Engineer: The target is a bacterial protein of the DUF1931 family. Its site combines a loop with neighboring helices, and the starting design is a 76-residue minibinder that meets it with two helices.

Target sequence: MLMKVAEFERLFRQAAGLDVDKNDLKRVSDFLRNKLYDLLAVAERNAKYNGRDLIFEPDLPIAKGLQETLQEFRRMDTALELKPVLDALAALPPLDLEVAEDVRNLLPELAGALVVAYARVLKELDPALKNPQTEHHERAERVFNLLL

Starting binder: SRIEKIEREYEEHLRRLRKELLAFYKKKYEEAVAAGASPEELAEINRKKLRTLEEMSQYILEKYEGLIEEEKRRLQ

Backbone model:
């Protein structure tokens, strides 16, 4: 998974006041891992278009909403590890370009920001929600896919 | 300057290394998929790619740092 169970639980609580079921975390992690990979695939295309042989931070398609969520994650002071993120991505097809050191070090924060954004979408769709169920995750994923 | 030339040669060498290794491991990944490899087997290919890139990049860096240090000593 992108992070430890306790880290997921903390981020869901802090971002949206949600108590996430441990049985749903594999699903959430796999979905957001695919979104992180999609960001990197677009960044690769941008790097190639500009004649670069590495993916640098400006290549990442981080729109204003995700930029603001990244800053929100940073204020939560939850340190995430790089290794779980790399392990989660490892089964997916390799990109043609490697990421630069700055992007590599950004990956844990991007994973954290994606979890925060996901939790916030769940709460926006149902403000009274405390314990997300399968239908809530399905709806949040459809909304997330529309924008990311 | 001679130092600037060494720095350019380092960047070119590193660029060639990345290109060759990424292409090699992409091919290994594609071959493993065609052979029905498990997700863990695929993940191991990508882990080996990252280890190899890190190890060889460090070796190249140390070589070129040595060349730059030699040139600095000659300028003394």
């Amino acid at each position: 998974m992108l992070m430890k169970v306790a880290e997921f639980e903390r981020l869901f609580r802090q971002a949206a006041g949600l108590d996430v079921d441990k049985n749903d975390l594999k699903r959430v992690s796999d979905f957001l891992r695919n979104k992180l990979y999609d960001l990197l695939a677009v960044a690769e295309r941008n790097a190639k278009y500009n004649g670069r042989d590495l993916i640098f931070e400006p290549d990442l398609p981080i729109a204003k909403g995700l930029q603001e969520t990244l800053q929100e994650f940073r204020r939560m002071d939850t340190a995430l590890e790089l290794k779980p993120v790399l392990d989660a991505l490892a089964a997916l097809p390799p990109l043609d370009l490697e990421v630069a050191e700055d992007v590599r070090n950004l990956l844990p924060e991007l994973a954290g920001a994606l979890v925060v954004a996901y939790a916030r979408v769940l709460k926006e769709l149902d403000p009274a929600l405390k314990n997300p169920q399968t239908e809530h995750h399905e709806r949040a994923e459809r909304v997330f896919n529309l924008l990311l | 300057s001679r130092i600037e030339k060494i720095e350019r040669e380092y960047e070119e060498h590193l660029r060639r290394l990345r290109k060759e290794l990424l292409a090699f491991y992409k091919k290994k990944y594609e071959e493993a998929v065609a052979a029905g490899a498990s997700p863990e087997e695929l993940a191991e290919i990508n882990r080996k790619k990252l280890r190899t890139l890190e190890e060889m990049s460090q070796y190249i860096l140390e070589k070129y740092e040595g060349l730059i240090e030699e040139e600095k000593r000659r300028l003394q």

Analyst: All structures and binding effects here are computed, not measured. Binder helix 1 lies against target D53, L54 and the stretch from A91 to E98, while helix 2 reaches target D87, A90 to L92, and E98.

Engineer: P39, in binder helix 2, just grazes target A91. What does P39I do?

Analyst: The predicted effect is neutral. Isoleucine also only grazes A91, probably too peripherally to matter. The starting design remains the running best.

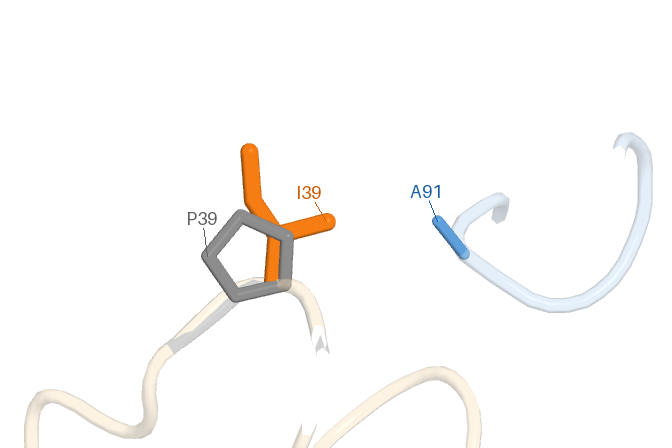
P39I beside target A91, with the old side chain gray, the new one orange and target residues blue. These views use one predicted model apiece and draw its polar contacts as dashes; the text goes by what most predictions agree on, which may be fewer bonds.

Engineer: What about K49Y with L50Y in helix 2? K49 brushes target P94 and E98, and L50 brushes target E98 and R104.

Analyst: The pair is predicted to improve binding and becomes the running best. Y49 hydrogen-bonds to target E98 and rests against it, while Y50 covers target L86 and A90. The rings plausibly fill underused space, though neither can be credited alone. Losses elsewhere include binder R18's salt bridge to target D53 and binder Y29's hydrogen bond to the target A91 backbone.

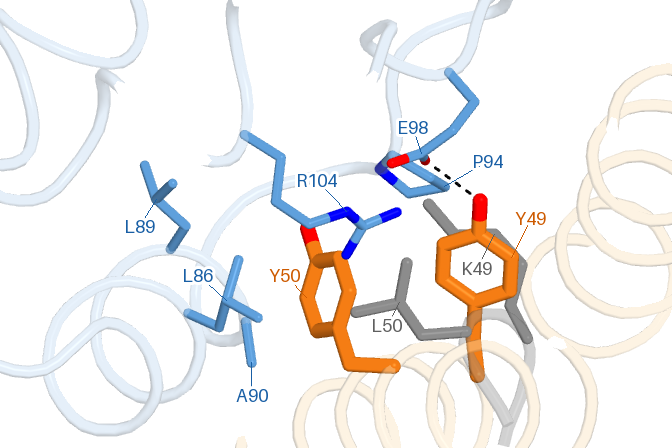
K49Y and L50Y with target L86, A90, P94, E98 and R104.

Engineer: With Y50 now on target L86 and A90, how does Y50I fare?

Analyst: It is strongly disfavored by the calculation, and no reliable pose emerges. A short, branched side chain may fail to span the surface that the ring covers.

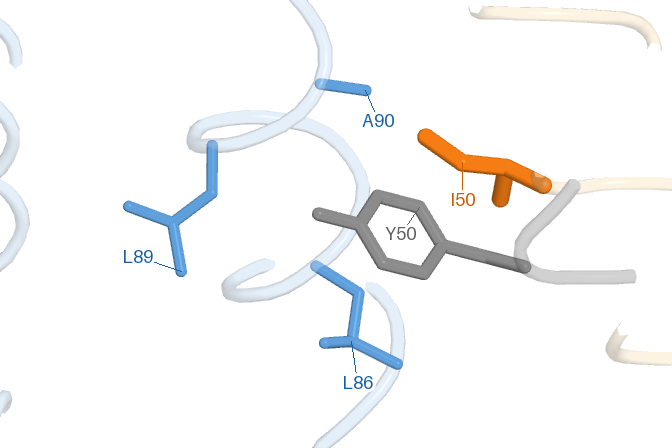
Y50I with target L86, L89 and A90.

Engineer: In the running best, R47 of helix 2 only skims target D87 and A90. What about R47N?

Analyst: The predicted effect is strongly negative, leaving the binder's placement uncertain. Such light contacts hardly explain this, although positive charge near D87 may matter.

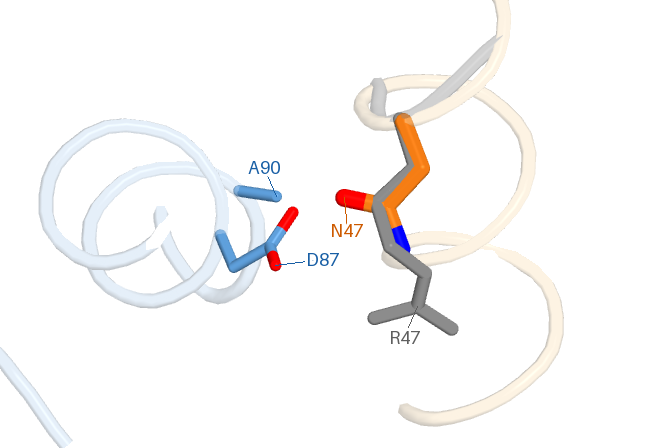
R47N overlaid on the earlier pose, with target D87 and A90.

Engineer: Y29 in helix 1 lies against target P93 and P94. What happens with Y29F?

Analyst: It is predicted to impair binding severely, with no dependable pose. Only the hydroxyl is removed, and its bond to target A91 is already absent, so the contacts leave this unexplained.

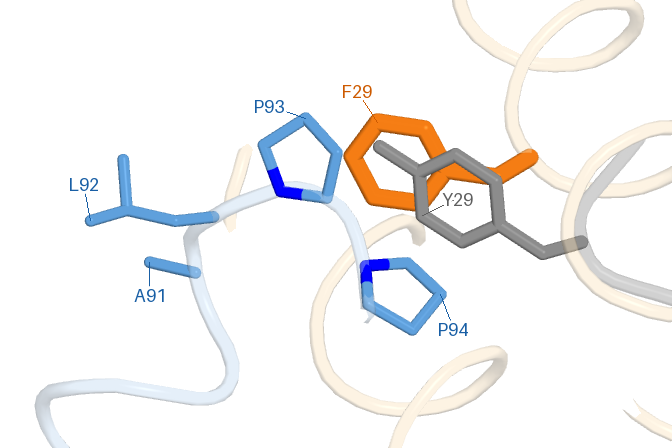
Y29F with target A91, L92, P93 and P94.

Engineer: M56 in helix 2 has no consistent target contact. Does M56Q change anything?

Analyst: It is favored by the calculation and joins the running best. Glutamine makes no consistent contact either, and binder L22 loses its packing against target E98. The interface offers no clear reason for the gain.

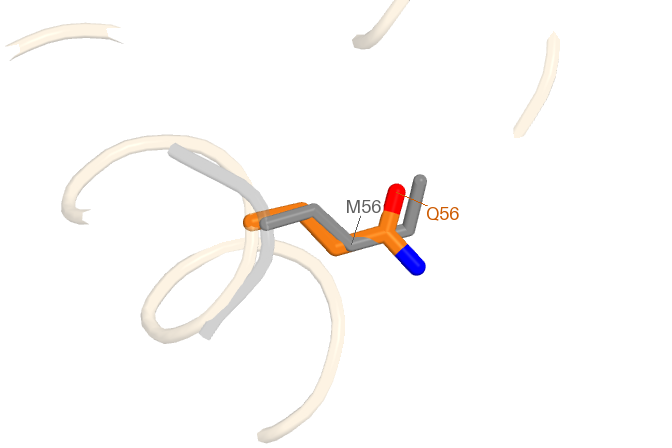
M56Q, with no target residue near enough to show.

Engineer: The next mutant combines R47E and Y49F. R47 skims target D87 and A90, and Y49 hydrogen-bonds to target E98.

Analyst: The calculation strongly disfavors it and cannot place the binder with confidence. Glutamate may repel D87, and phenylalanine lacks the hydroxyl for bonding to E98, but their contributions cannot be separated.

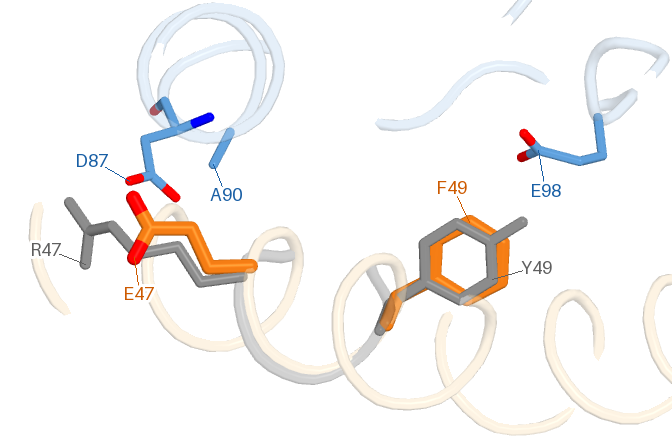
R47E and Y49F overlaid on the earlier pose, with target D87, A90 and E98.

Engineer: And R18L with E54I? In helix 1, R18 rests on target L54 and E98; in helix 2, E54 grazes target R104.

Analyst: The predicted effect is positive, and both mutations enter the running best. L18 keeps the contact with target L54, and binder I54 meets target L86. Binder Y10 gains a hydrogen bond to target E101, and binder L22 regains target E98. Matching nonpolar side chains to the target's leucines probably helps, though neither mutation appears alone.

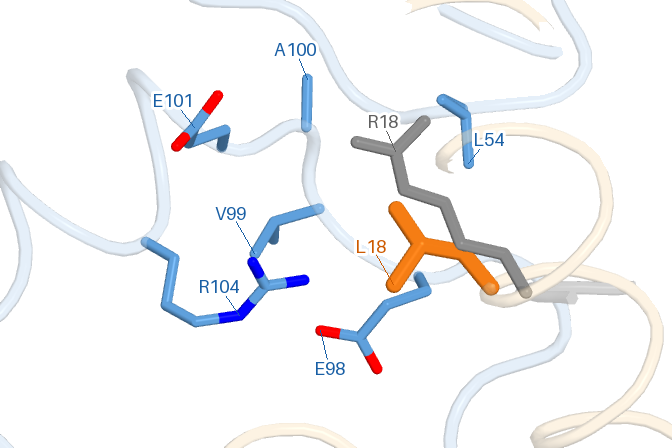
R18L with target L54, E98, E101 and R104.

Engineer: Binder L53, in helix 2, sits against target E98 and R104. What does L53E give?

Analyst: A large negative predicted effect. The glutamate forms a salt bridge with R104 but also lies close to E98. Repulsion and the loss of nonpolar packing likely outweigh the new pairing.

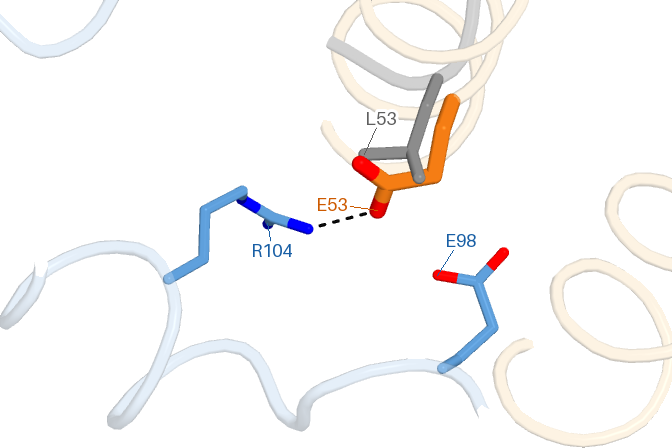
L53E with target E98 and R104.

Engineer: How about L18D with L53R? Binder L18 touches target L54, and binder L53 touches target E98 and R104.

Analyst: Together they are predicted to impair binding greatly, and no trustworthy pose results. Aspartate is a poor partner for leucine, and arginine may be repelled by R104; either could be responsible.

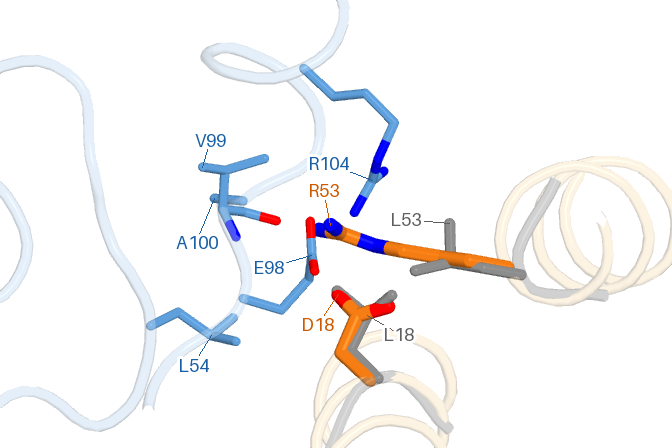
L18D and L53R overlaid on the earlier pose, with target L54, E98 and R104.

Engineer: Back at binder Y29, on target P93 and P94, what does Y29M do?

Analyst: This mutant is heavily disfavored by the calculation. The binder adopts another pose, with no lasting contact from methionine. Aromatic rings stack well on prolines, but given Y29F, the whole tyrosine seems to matter.

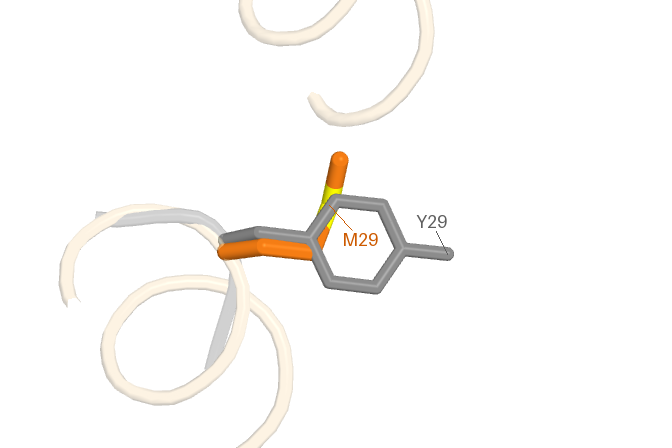
Y29M with the binders overlaid and no target residue near enough to show.

Engineer: And Y50W, where the tyrosine covers target L86 and A90?

Analyst: The predicted effect is negative. Tryptophan retains L86 but not A90, and binder L53 loses its packing against target R104. With isoleucine also disfavored, shape appears to count for more than bulk.

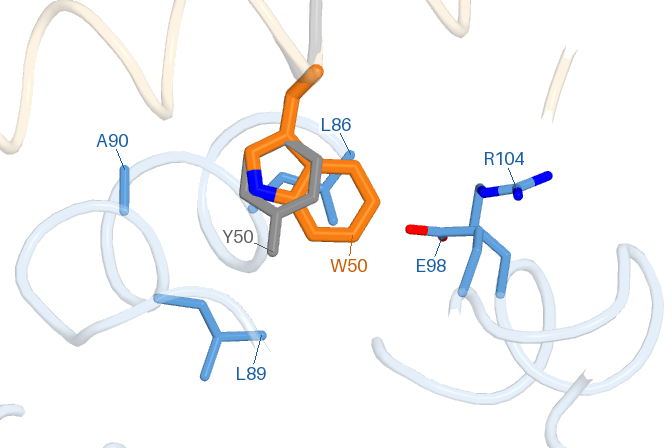
Y50W with target L86, A90 and R104.

Engineer: L14 in helix 1 leans on target E101. What about L14R?

Analyst: It is predicted to impair binding. Arginine only brushes target A100 and E101, forming no salt bridge. Leucine may do better by packing against the glutamate's nonpolar portion.

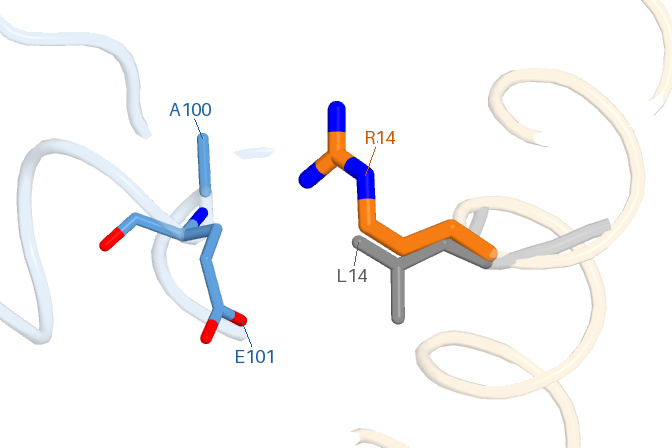
L14R with target A100 and E101.

Engineer: Now take L22W with Y50N. L22 in helix 1 contacts target L97 and E98, and Y50 contacts target L86 and A90.

Analyst: The calculation disfavors the pair. W22 adds packing against target P94 and L95 and hydrogen bonds to the backbone of target L95 and D96. N50 keeps target L86 and bonds to target R104. However, binder R15 loses its salt bridge to target D53, and binder K26 and L53 lose target P94 and E98, respectively. These losses and the missing tyrosine ring may outweigh the additions.

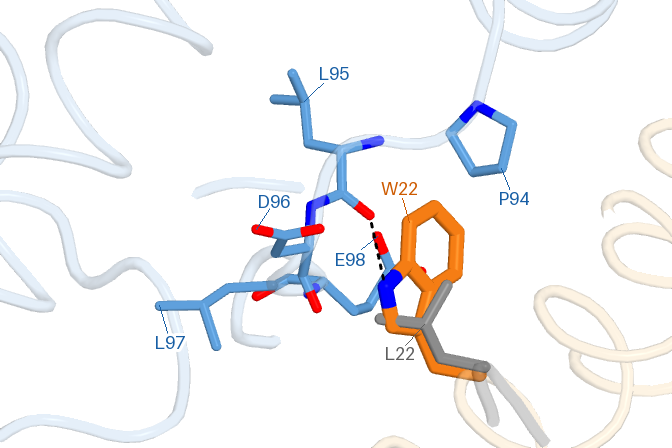
L22W with target P94 through E98.

Engineer: N46 in helix 2 rests on target A90 and hydrogen-bonds to the backbone of target A90 and L92. What follows from N46Y?

Analyst: The predicted effect is sharply negative. The pose shifts, tyrosine finds no stable contact, and helix 1 loses contacts with target D53, L54 and E101. The bulky ring probably cannot reproduce the small amide's bonding geometry.

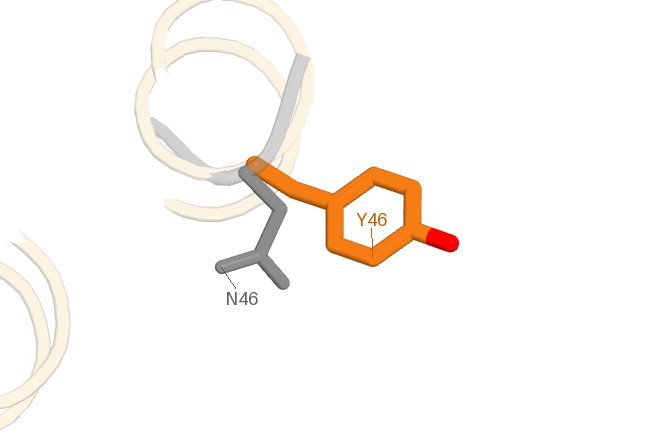
N46Y with the binders overlaid and no target residue near enough to show.

Engineer: What about A43G with N46D? A43 in helix 2 grazes target A90 and A91, and N46 makes those backbone bonds.

Analyst: This mutant is predicted to impair binding. The pose changes, and neither new residue holds a target contact. Aspartate lacks the amide's hydrogen-bond donor, and glycine may loosen the helix, so both could contribute.

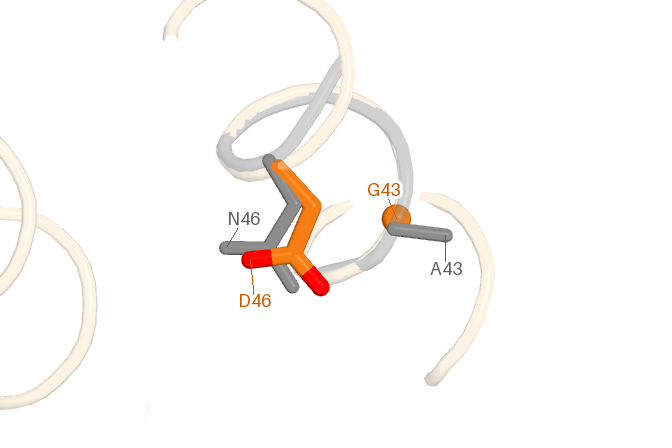
A43G and N46D with the binders overlaid and no target residue near enough to show.

Engineer: And A43F alone, from that same light contact with target A90 and A91?

Analyst: Predicted binding is essentially unchanged, so the running best keeps alanine. Phenylalanine settles against both residues, and binder Y50 gains target L89, but the extra contact apparently adds little.

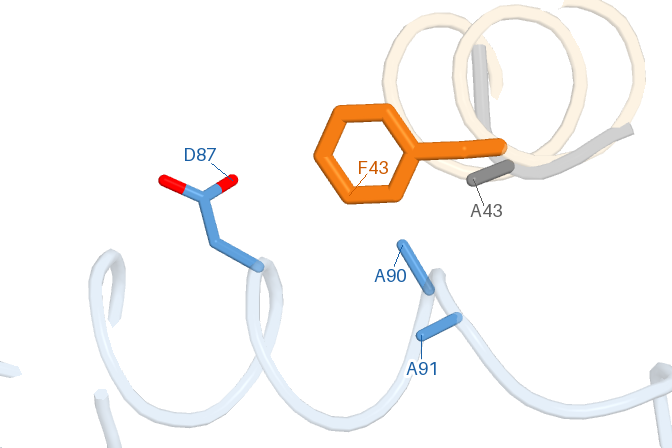
A43F with target D87, A90 and A91.

Engineer: How does L53Y fare, given the leucine's packing against target E98 and R104?

Analyst: It is disfavored by the calculation. Tyrosine keeps both partners, but binder K26 loses target P94. The larger ring may disturb how the binder sits on the loop.

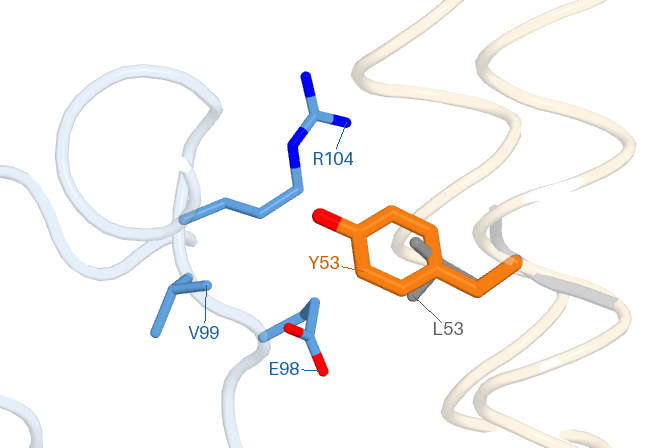
L53Y with target E98, V99 and R104.

Engineer: What about Y10F with A43P? Y10 in helix 1 hydrogen-bonds to target E101, and A43 grazes target A90 and A91.

Analyst: The predicted effect is negative. F10 has no persistent contact, while P43 rests on target A91. The lost hydrogen bond, proline's tendency to disrupt helices, or both could account for it.

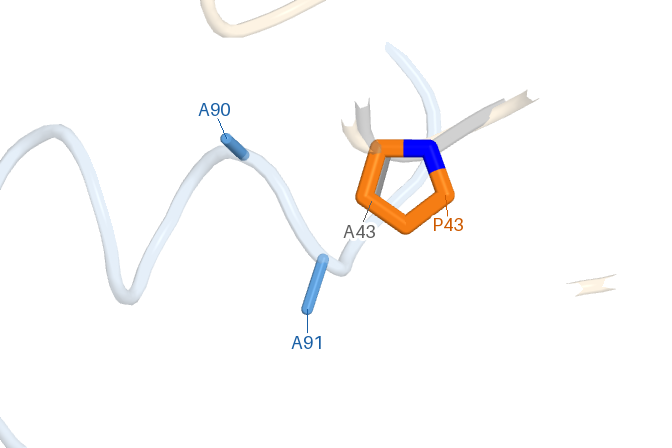
A43P with target A90 and A91.

Engineer: Which design is best overall?

Analyst: The one carrying R18L, K49Y, L50Y, E54I and M56Q. The calculation favors it greatly over the start and models its interface with confidence.

Final binder: SRIEKIEREYEEHLRRLLKELLAFYKKKYEEAVAAGASPEELAEINRKYYRTLIEQSQYILEKYEGLIEEEKRRLQ

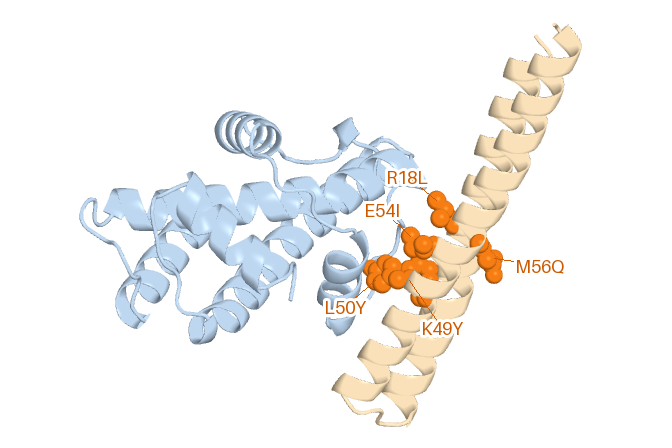
The final complex, with the target pale blue, the binder pale orange and the side chains changed from the start as orange spheres.

Engineer: So what does this target want from a binder?

Analyst: The predictions favor binder Y29 against target P93 and P94, binder N46 bonding to the backbone of target A90 and L92, and binder Y50 across target L86 and A90. They also favor medium-sized nonpolar side chains at binder positions 14 and 53, even though these face charged residues.

With support only from combined mutations, they favor nonpolar binder residues 18 and 54 against the target's leucines, leucine at 22 on the loop, and tyrosines at 10 and 49 bonding to target E101 and E98. The preferred design also keeps arginine at 47 and pairs binder R15 and K19 with target D53, and binder K26 with target D96.

The predictions argue against replacing binder Y29, N46 or Y50, introducing charge at 14 or 53, or putting a bulky ring at 53.